Designing a minibinder against a NusG-like protein

How does a small helical protein hold on to a surface that mixes aromatic rings, polar amides and positive charges? Rings favor close nonpolar packing, while polar and charged groups need partners to replace the water they give up. That is the problem posed by our target, a NusG-like N-terminal domain-containing protein from Bacteroidota.

The target sequence, possibly one domain of the protein: MPDRIIHMRGGAQFHETQNDFTKKAWHVFYLRPRNERIATRLISNHGYEVFCPAIPKSRLWKNRQRKKIWFPLFPNYLFVFTYHHEIYTIRRISQVVNFVSFAGKPSTITEKEVDGIRKMLELGNVITVENQFSSGEHVRIVSGPLKGHEGILVKRQNKSRFGIRLKAISHSVFIDICQSDLEKLKKAH

The starting binder, 67 residues long: GVEAFVERLLALGKRGEIPFSQAHNRLYEYFQENGLDEDSDEFRALVDRLHARFSEMAEERLRAQQQ

Predicted complex (target, then binder):
């Protein structure tokens, strides 16, 4: 299993995971179905910082609505900014099934990834979520509200789309982007 | 039974037809419709197994894309 010391491996497929248990991180949990709002409230009321993004369904259906319905961006998932050891306490909450792990280690997402998703939601553009890793050109946003964020550039239906990849849950989140707002990056090593 | 239903969900996932969250939701509904206890430790263990299997499928697809 991977551990805290990762630079000793020469494989290009190995992604560095920083396990600093003395610092808070965004931990990933999966929940009982349709319990996102309830779990968010319960966990927040216990003093935890919770991230459970949602979008209104009416925007996705172009005026074919009877009522506004808020749909979680990542159904059945919830993120909590806390210390490593707290994940076992959170797992005991009845609405929580378990935390996400990879190779026996609890998974996290970065504060930059969370910030990027929050900003995407604020823009009001069409957001799409893909339930697998998407391939694309590595880019950085150089102007606009997402300035400084890095991600992937893909083409969908002749539009340029900027995506943030959440490896912990095998999801990618995309929004329309102007190519003039980004620059290409060399692949990380 | 339950195991046969789980195998159907996994087959759909292997073909890329549904994500984990949908498989989870269908298993939850299956328990409710058949009078089984969706608050049980047994249900939680099945969901954990589904999540692990779907994660493996996602990794396998990523490796295949890199060839």

Every structure and outcome here is computed, and none is measured. Each variant is built on the best design so far, the incumbent, and compared with it.

1. We begin with binder His51 to Tyr. This helix 3 histidine lies against the target's Tyr30, Tyr77 and Val100 and hydrogen-bonds to Tyr77. Predicted affinity is far lower, and the model cannot place the binder reliably. The larger ring may not fit among its present neighbors.

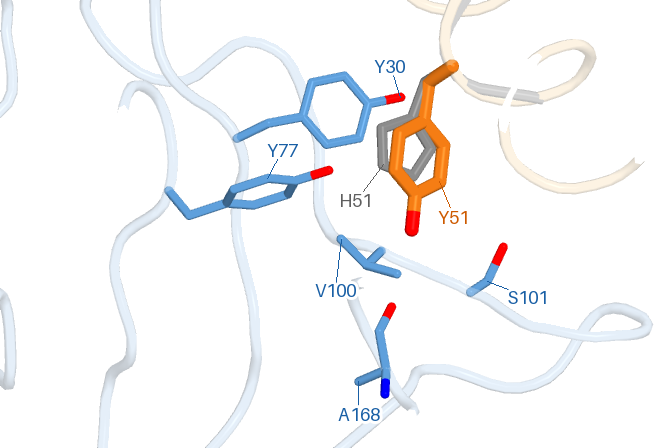
His51 to Tyr, overlaid on the earlier pose near target Tyr30, Tyr77 and Val100, with the old side chain gray, the new one orange and target residues blue. Throughout, dashed lines are the polar contacts of just the one model drawn; some don't hold up in repeat predictions, and the text doesn't count them.

2. Next come binder Asp39 to Glu, Asp48 to Asn and Glu59 to Ile. On the target, Asp39 forms a salt bridge with Arg32, Asp48 hydrogen-bonds to Tyr30 and Asn98, and Glu59 rests on Phe102. The variant is expected to be a much weaker binder, with no dependable pose. Removing negative charge may hurt, but we cannot separate the swaps.

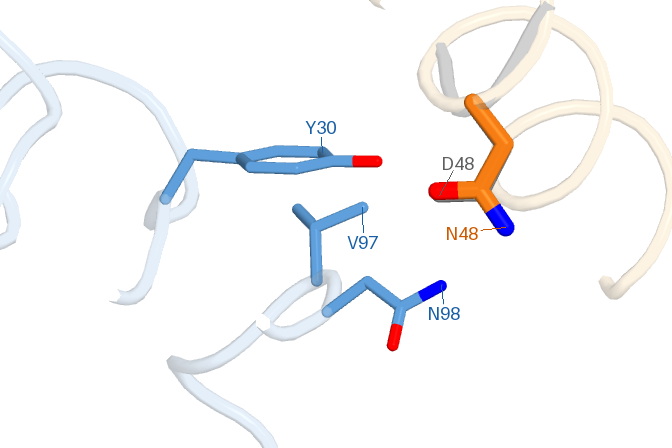
Asp48 to Asn, overlaid on the earlier pose near target Tyr30, Val97 and Asn98.

3. Now binder His24 to Tyr, in helix 2, where histidine touches target Pro33 and hydrogen-bonds to Asn76. Predicted affinity hardly moves, so the incumbent stays. Tyrosine contacts both residues and hydrogen-bonds to the target's Leu31 backbone instead. Gains and losses elsewhere may cancel.

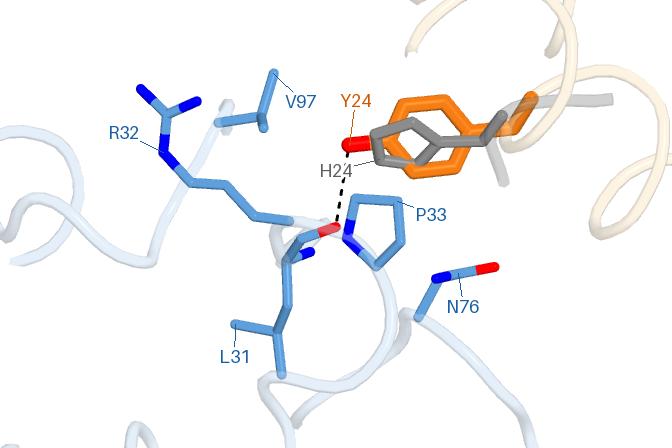
His24 to Tyr, with target Leu31, Pro33 and Asn76.

4. Take binder Phe20 to Leu, Arg44 to Lys and Asp48 to Gly. Phe20 meets the target's Tyr30 and Tyr77, Arg44 bonds to its Val96 backbone, and Asp48 to its Tyr30 and Asn98. Predicted affinity drops steeply, and no convincing complex emerges. Glycine removes hydrogen-bonding groups and can loosen a helix, though any of these swaps could be responsible.

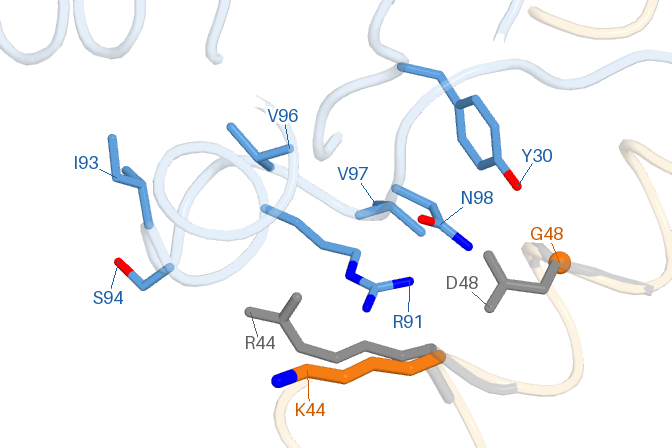
Arg44 to Lys and Asp48 to Gly, overlaid on the earlier pose near target Tyr30, Val96 and Asn98.

5. Here we try binder Phe20 to His, Asn25 to Leu and Asp48 to Ile. Phe20 and Asp48 flank target Tyr30, while Asn25 touches target Pro33 and hydrogen-bonds to Asn76. We expect a far weaker binder, and its placement is uncertain. Leucine and isoleucine cannot make the original side-chain hydrogen bonds, a plausible but untested cause.

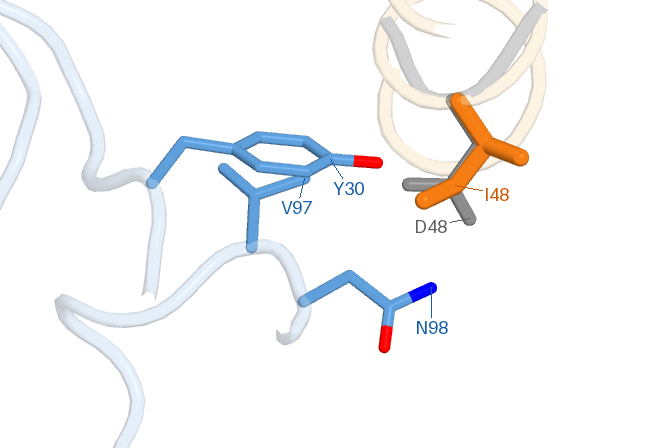
Asp48 to Ile, overlaid on the earlier pose near target Tyr30, Val97 and Asn98.

6. Consider binder Val47 to Asn. The valine, in helix 3, nestles against target Tyr30 and Val97. Predicted affinity is lower. Asparagine keeps Tyr30 but loses Val97, suggesting that an amide suits this nonpolar patch poorly.

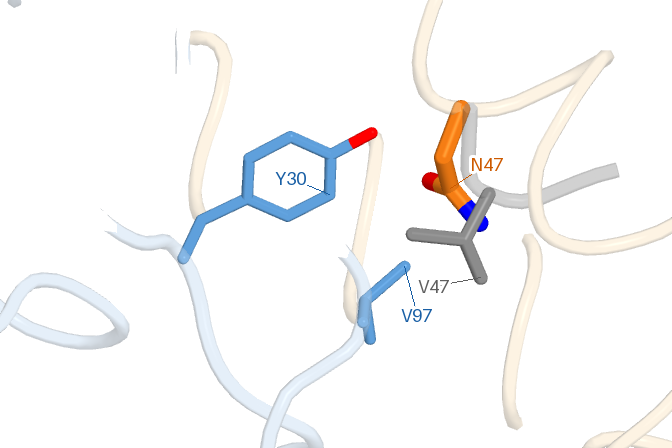
Val47 to Asn, with target Tyr30 and Val97.

7. We turn to binder Tyr28 to Arg. This helix 2 tyrosine hydrogen-bonds to target Arg32 and leans on Pro33. The swap is expected to give a much weaker binder, without a trustworthy pose. It removes a ring and brings positive charge toward the target's Arg32 and Arg34, where repulsion is likely.

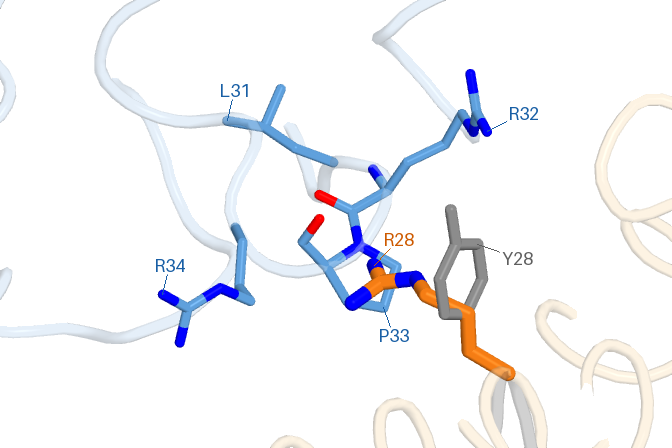
Tyr28 to Arg, overlaid on the earlier pose near target Arg32, Pro33 and Arg34.

8. At the same position, binder Tyr28 to Glu replaces the ring beside target Arg32 and Pro33 with an acid. Predicted affinity is lower. Yet glutamate forms salt bridges with target Arg32 and Arg34 and still touches Pro33. Perhaps exposed charge pairs cannot make up for a ring against proline.

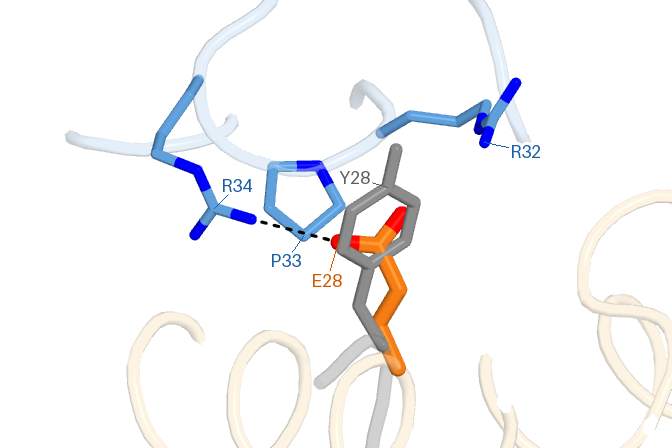
Tyr28 to Glu, with target Arg32, Pro33 and Arg34.

9. Now binder Glu38 to Thr, in a loop where glutamate only grazes target Arg32. This is expected to be a stronger binder, and it becomes the incumbent. Residue 38 now hydrogen-bonds to Arg32 through its backbone, so threonine may help by shaping the loop.

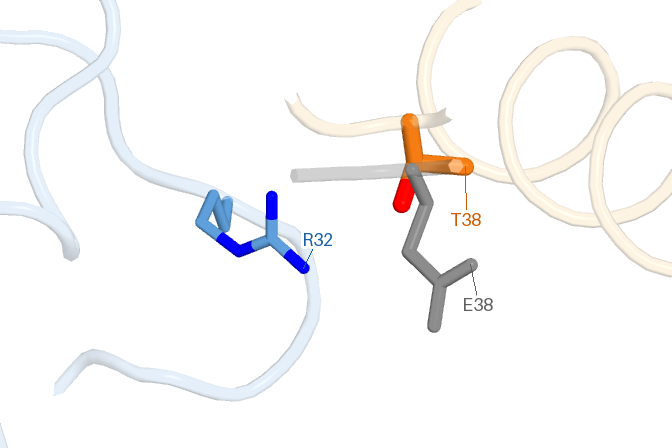
Glu38 to Thr, with target Arg32.

10. Next is binder Ala58 to Lys, in helix 3, where alanine just brushes target Phe133 and Ser170. Predicted affinity is much lower. Lysine bonds to the target backbone at Ile169 and Ser170, but binder Ser21 and Asn25 lose their hydrogen bonds to target Asn76. The long side chain may nudge the whole binder out of position.

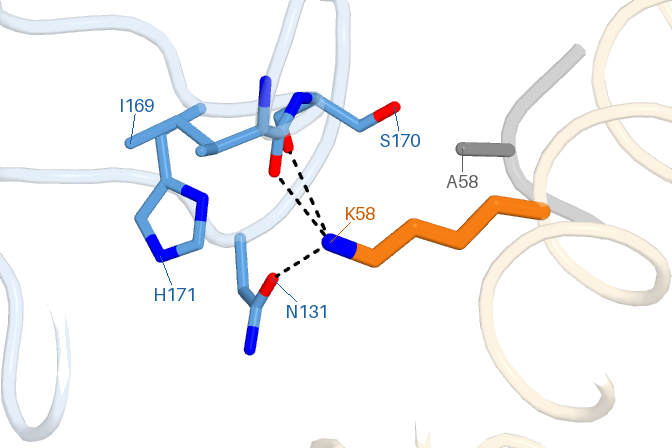
Ala58 to Lys, with target Ile169 and Ser170.

11. Further along helix 3, we try binder Leu62 to Tyr. The leucine sits against target Phe133. Predicted affinity is far higher, and we carry the swap forward. Tyrosine keeps that contact, and binder Gln65 gains a hydrogen bond to target Ser135. The swap may seat this end of the helix better.

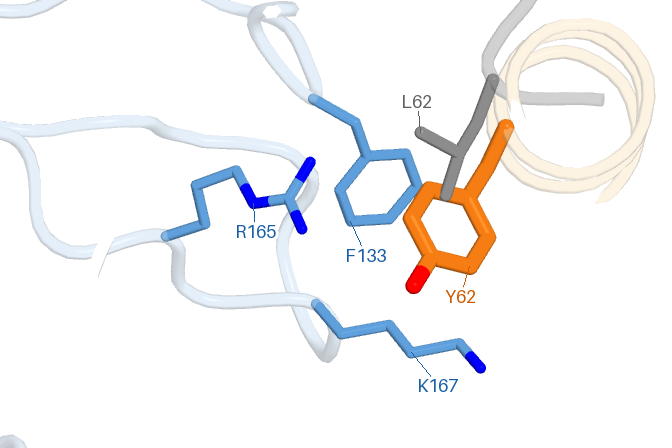
Leu62 to Tyr, with target Phe133, Arg165 and Lys167.

12. This variant combines binder Pro19 to Asp, Phe20 to Ala and His51 to Tyr. Pro19 touches target Asn131, while Phe20 and His51 share target Tyr30 and Tyr77. It is expected to be a stronger binder, so all three swaps join the incumbent. Asp19 hydrogen-bonds to Asn131, Tyr51 lies against both tyrosines, and Ala20 scarcely reaches Tyr77. Recall that Tyr51 alone fared badly. Shrinking residue 20 may make room for it, though we cannot apportion the credit.

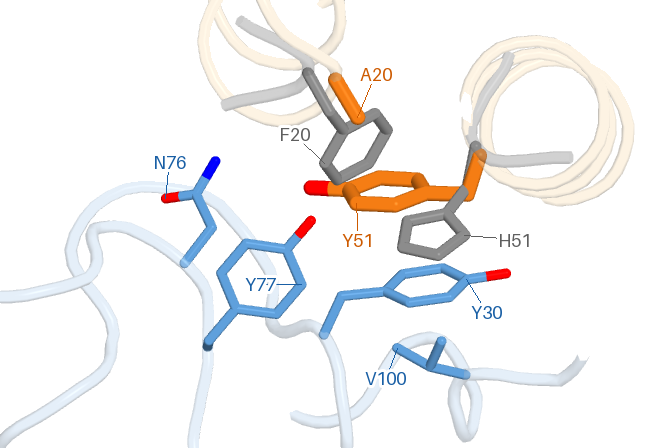
His51 to Tyr and Phe20 to Ala, with target Tyr30, Asn76 and Tyr77.

13. Now binder Tyr62 to Glu. In the incumbent, this tyrosine contacts target Lys167 as well as Phe133. Predicted affinity is about the same, and tyrosine stays. Glutamate keeps both contacts and adds a salt bridge to Lys167. A ring is evidently optional here, and a polar tip near the lysine may matter more.

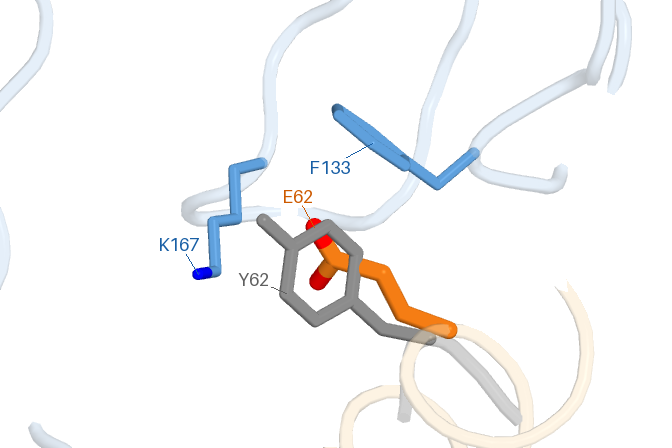
Tyr62 to Glu, with target Phe133 and Lys167.

14. Consider binder Gln65 to Arg, near the end of helix 3. Glutamine hydrogen-bonds to target Ser135 and the Phe133 backbone. We expect a binder of similar strength, and keep glutamine. Arginine makes the same bonds, so either long polar side chain seems to serve.

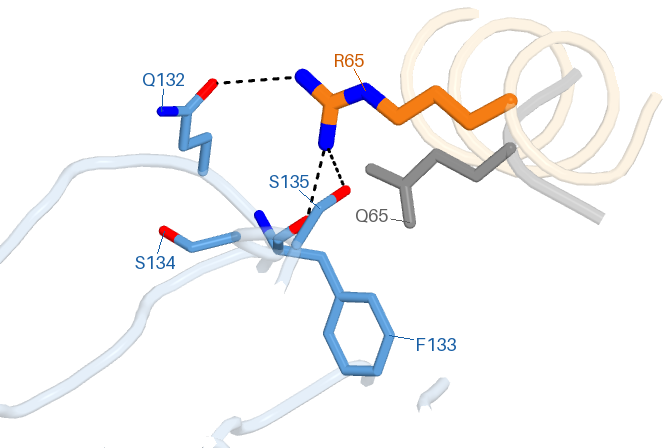
Gln65 to Arg, with target Phe133 and Ser135.

15. Back in the loop, we take binder Asp39 to Gly. The aspartate pairs with target Arg32. Predicted affinity falls sharply. Glycine makes no lasting target contact, so the lost salt bridge is the likely cause, perhaps along with a floppier loop.

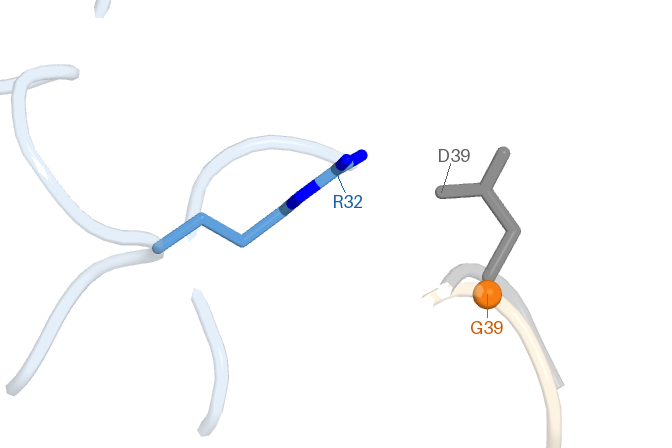
Asp39 to Gly, with target Arg32.

16. Next is binder Tyr51 to Arg, where the ring rests on target Tyr30 and Tyr77. The result is expected to be a much weaker binder. Arginine touches both and even hydrogen-bonds to Tyr77, but the binder's Thr38 loses its bond to target Arg32, and its Tyr62 leaves target Lys167. A charge among these rings may unsettle the wider fit.

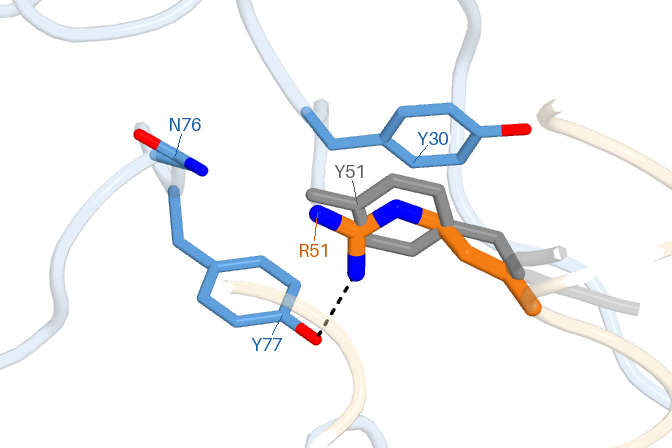
Tyr51 to Arg, with target Tyr30, Asn76 and Tyr77.

17. Here are binder Ser21 to Met, Ser55 to Trp and Glu59 to Ile. On the target, Ser21 hydrogen-bonds through its backbone to Asn76, Ser55 skims Ser101 and Phe102, and Glu59 touches Phe102 and pairs with Lys167. Predicted affinity is far lower, and no pose is reliable. Crowding or the missing salt bridge could explain it.

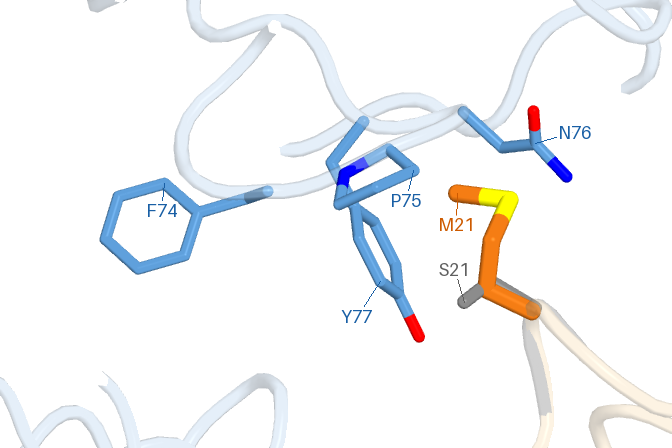
Ser21 to Met, overlaid on the earlier pose near target Pro75, Asn76 and Tyr77.

The best design is therefore variant 12, carrying Pro19 to Asp, Phe20 to Ala, Glu38 to Thr, His51 to Tyr and Leu62 to Tyr. Its interface is modelled with confidence, and it is expected to be a far stronger binder than the start.

Its sequence: GVEAFVERLLALGKRGEIDASQAHNRLYEYFQENGLDTDSDEFRALVDRLYARFSEMAEERYRAQQQ

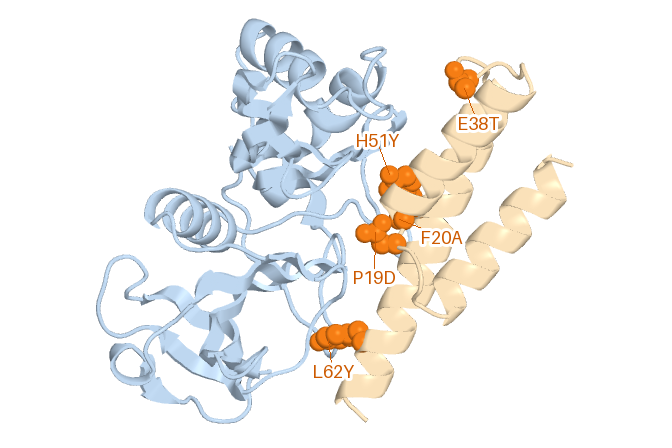
The final complex, with the target pale blue, the binder pale orange and side chains that differ from the start as orange spheres.

So what does this target want? At its Tyr30, Tyr77 and Val97, the predictions favor nonpolar packing from binder Val47 and Tyr51, the latter accompanied by Ala20 and Asp19. At its Arg32 and Pro33, they favor an acid at binder position 39, threonine at 38 and a ring at 28. Near its Phe133 and Lys167, tyrosine or glutamate serves at binder position 62.

The best design also keeps binder Ser21 and Asn25 bonded to target Asn76, Asp48 to target Tyr30 and Asn98, and Glu59 to target Lys167, although these were changed only in groups. The predictions argue against positive charge at binder positions 28, 51 and 58, an amide at 47, glycine at 39, and Tyr51 in the starting context with Phe20. A new hydrogen bond or salt bridge is no guarantee of higher predicted affinity, especially when contacts elsewhere give way.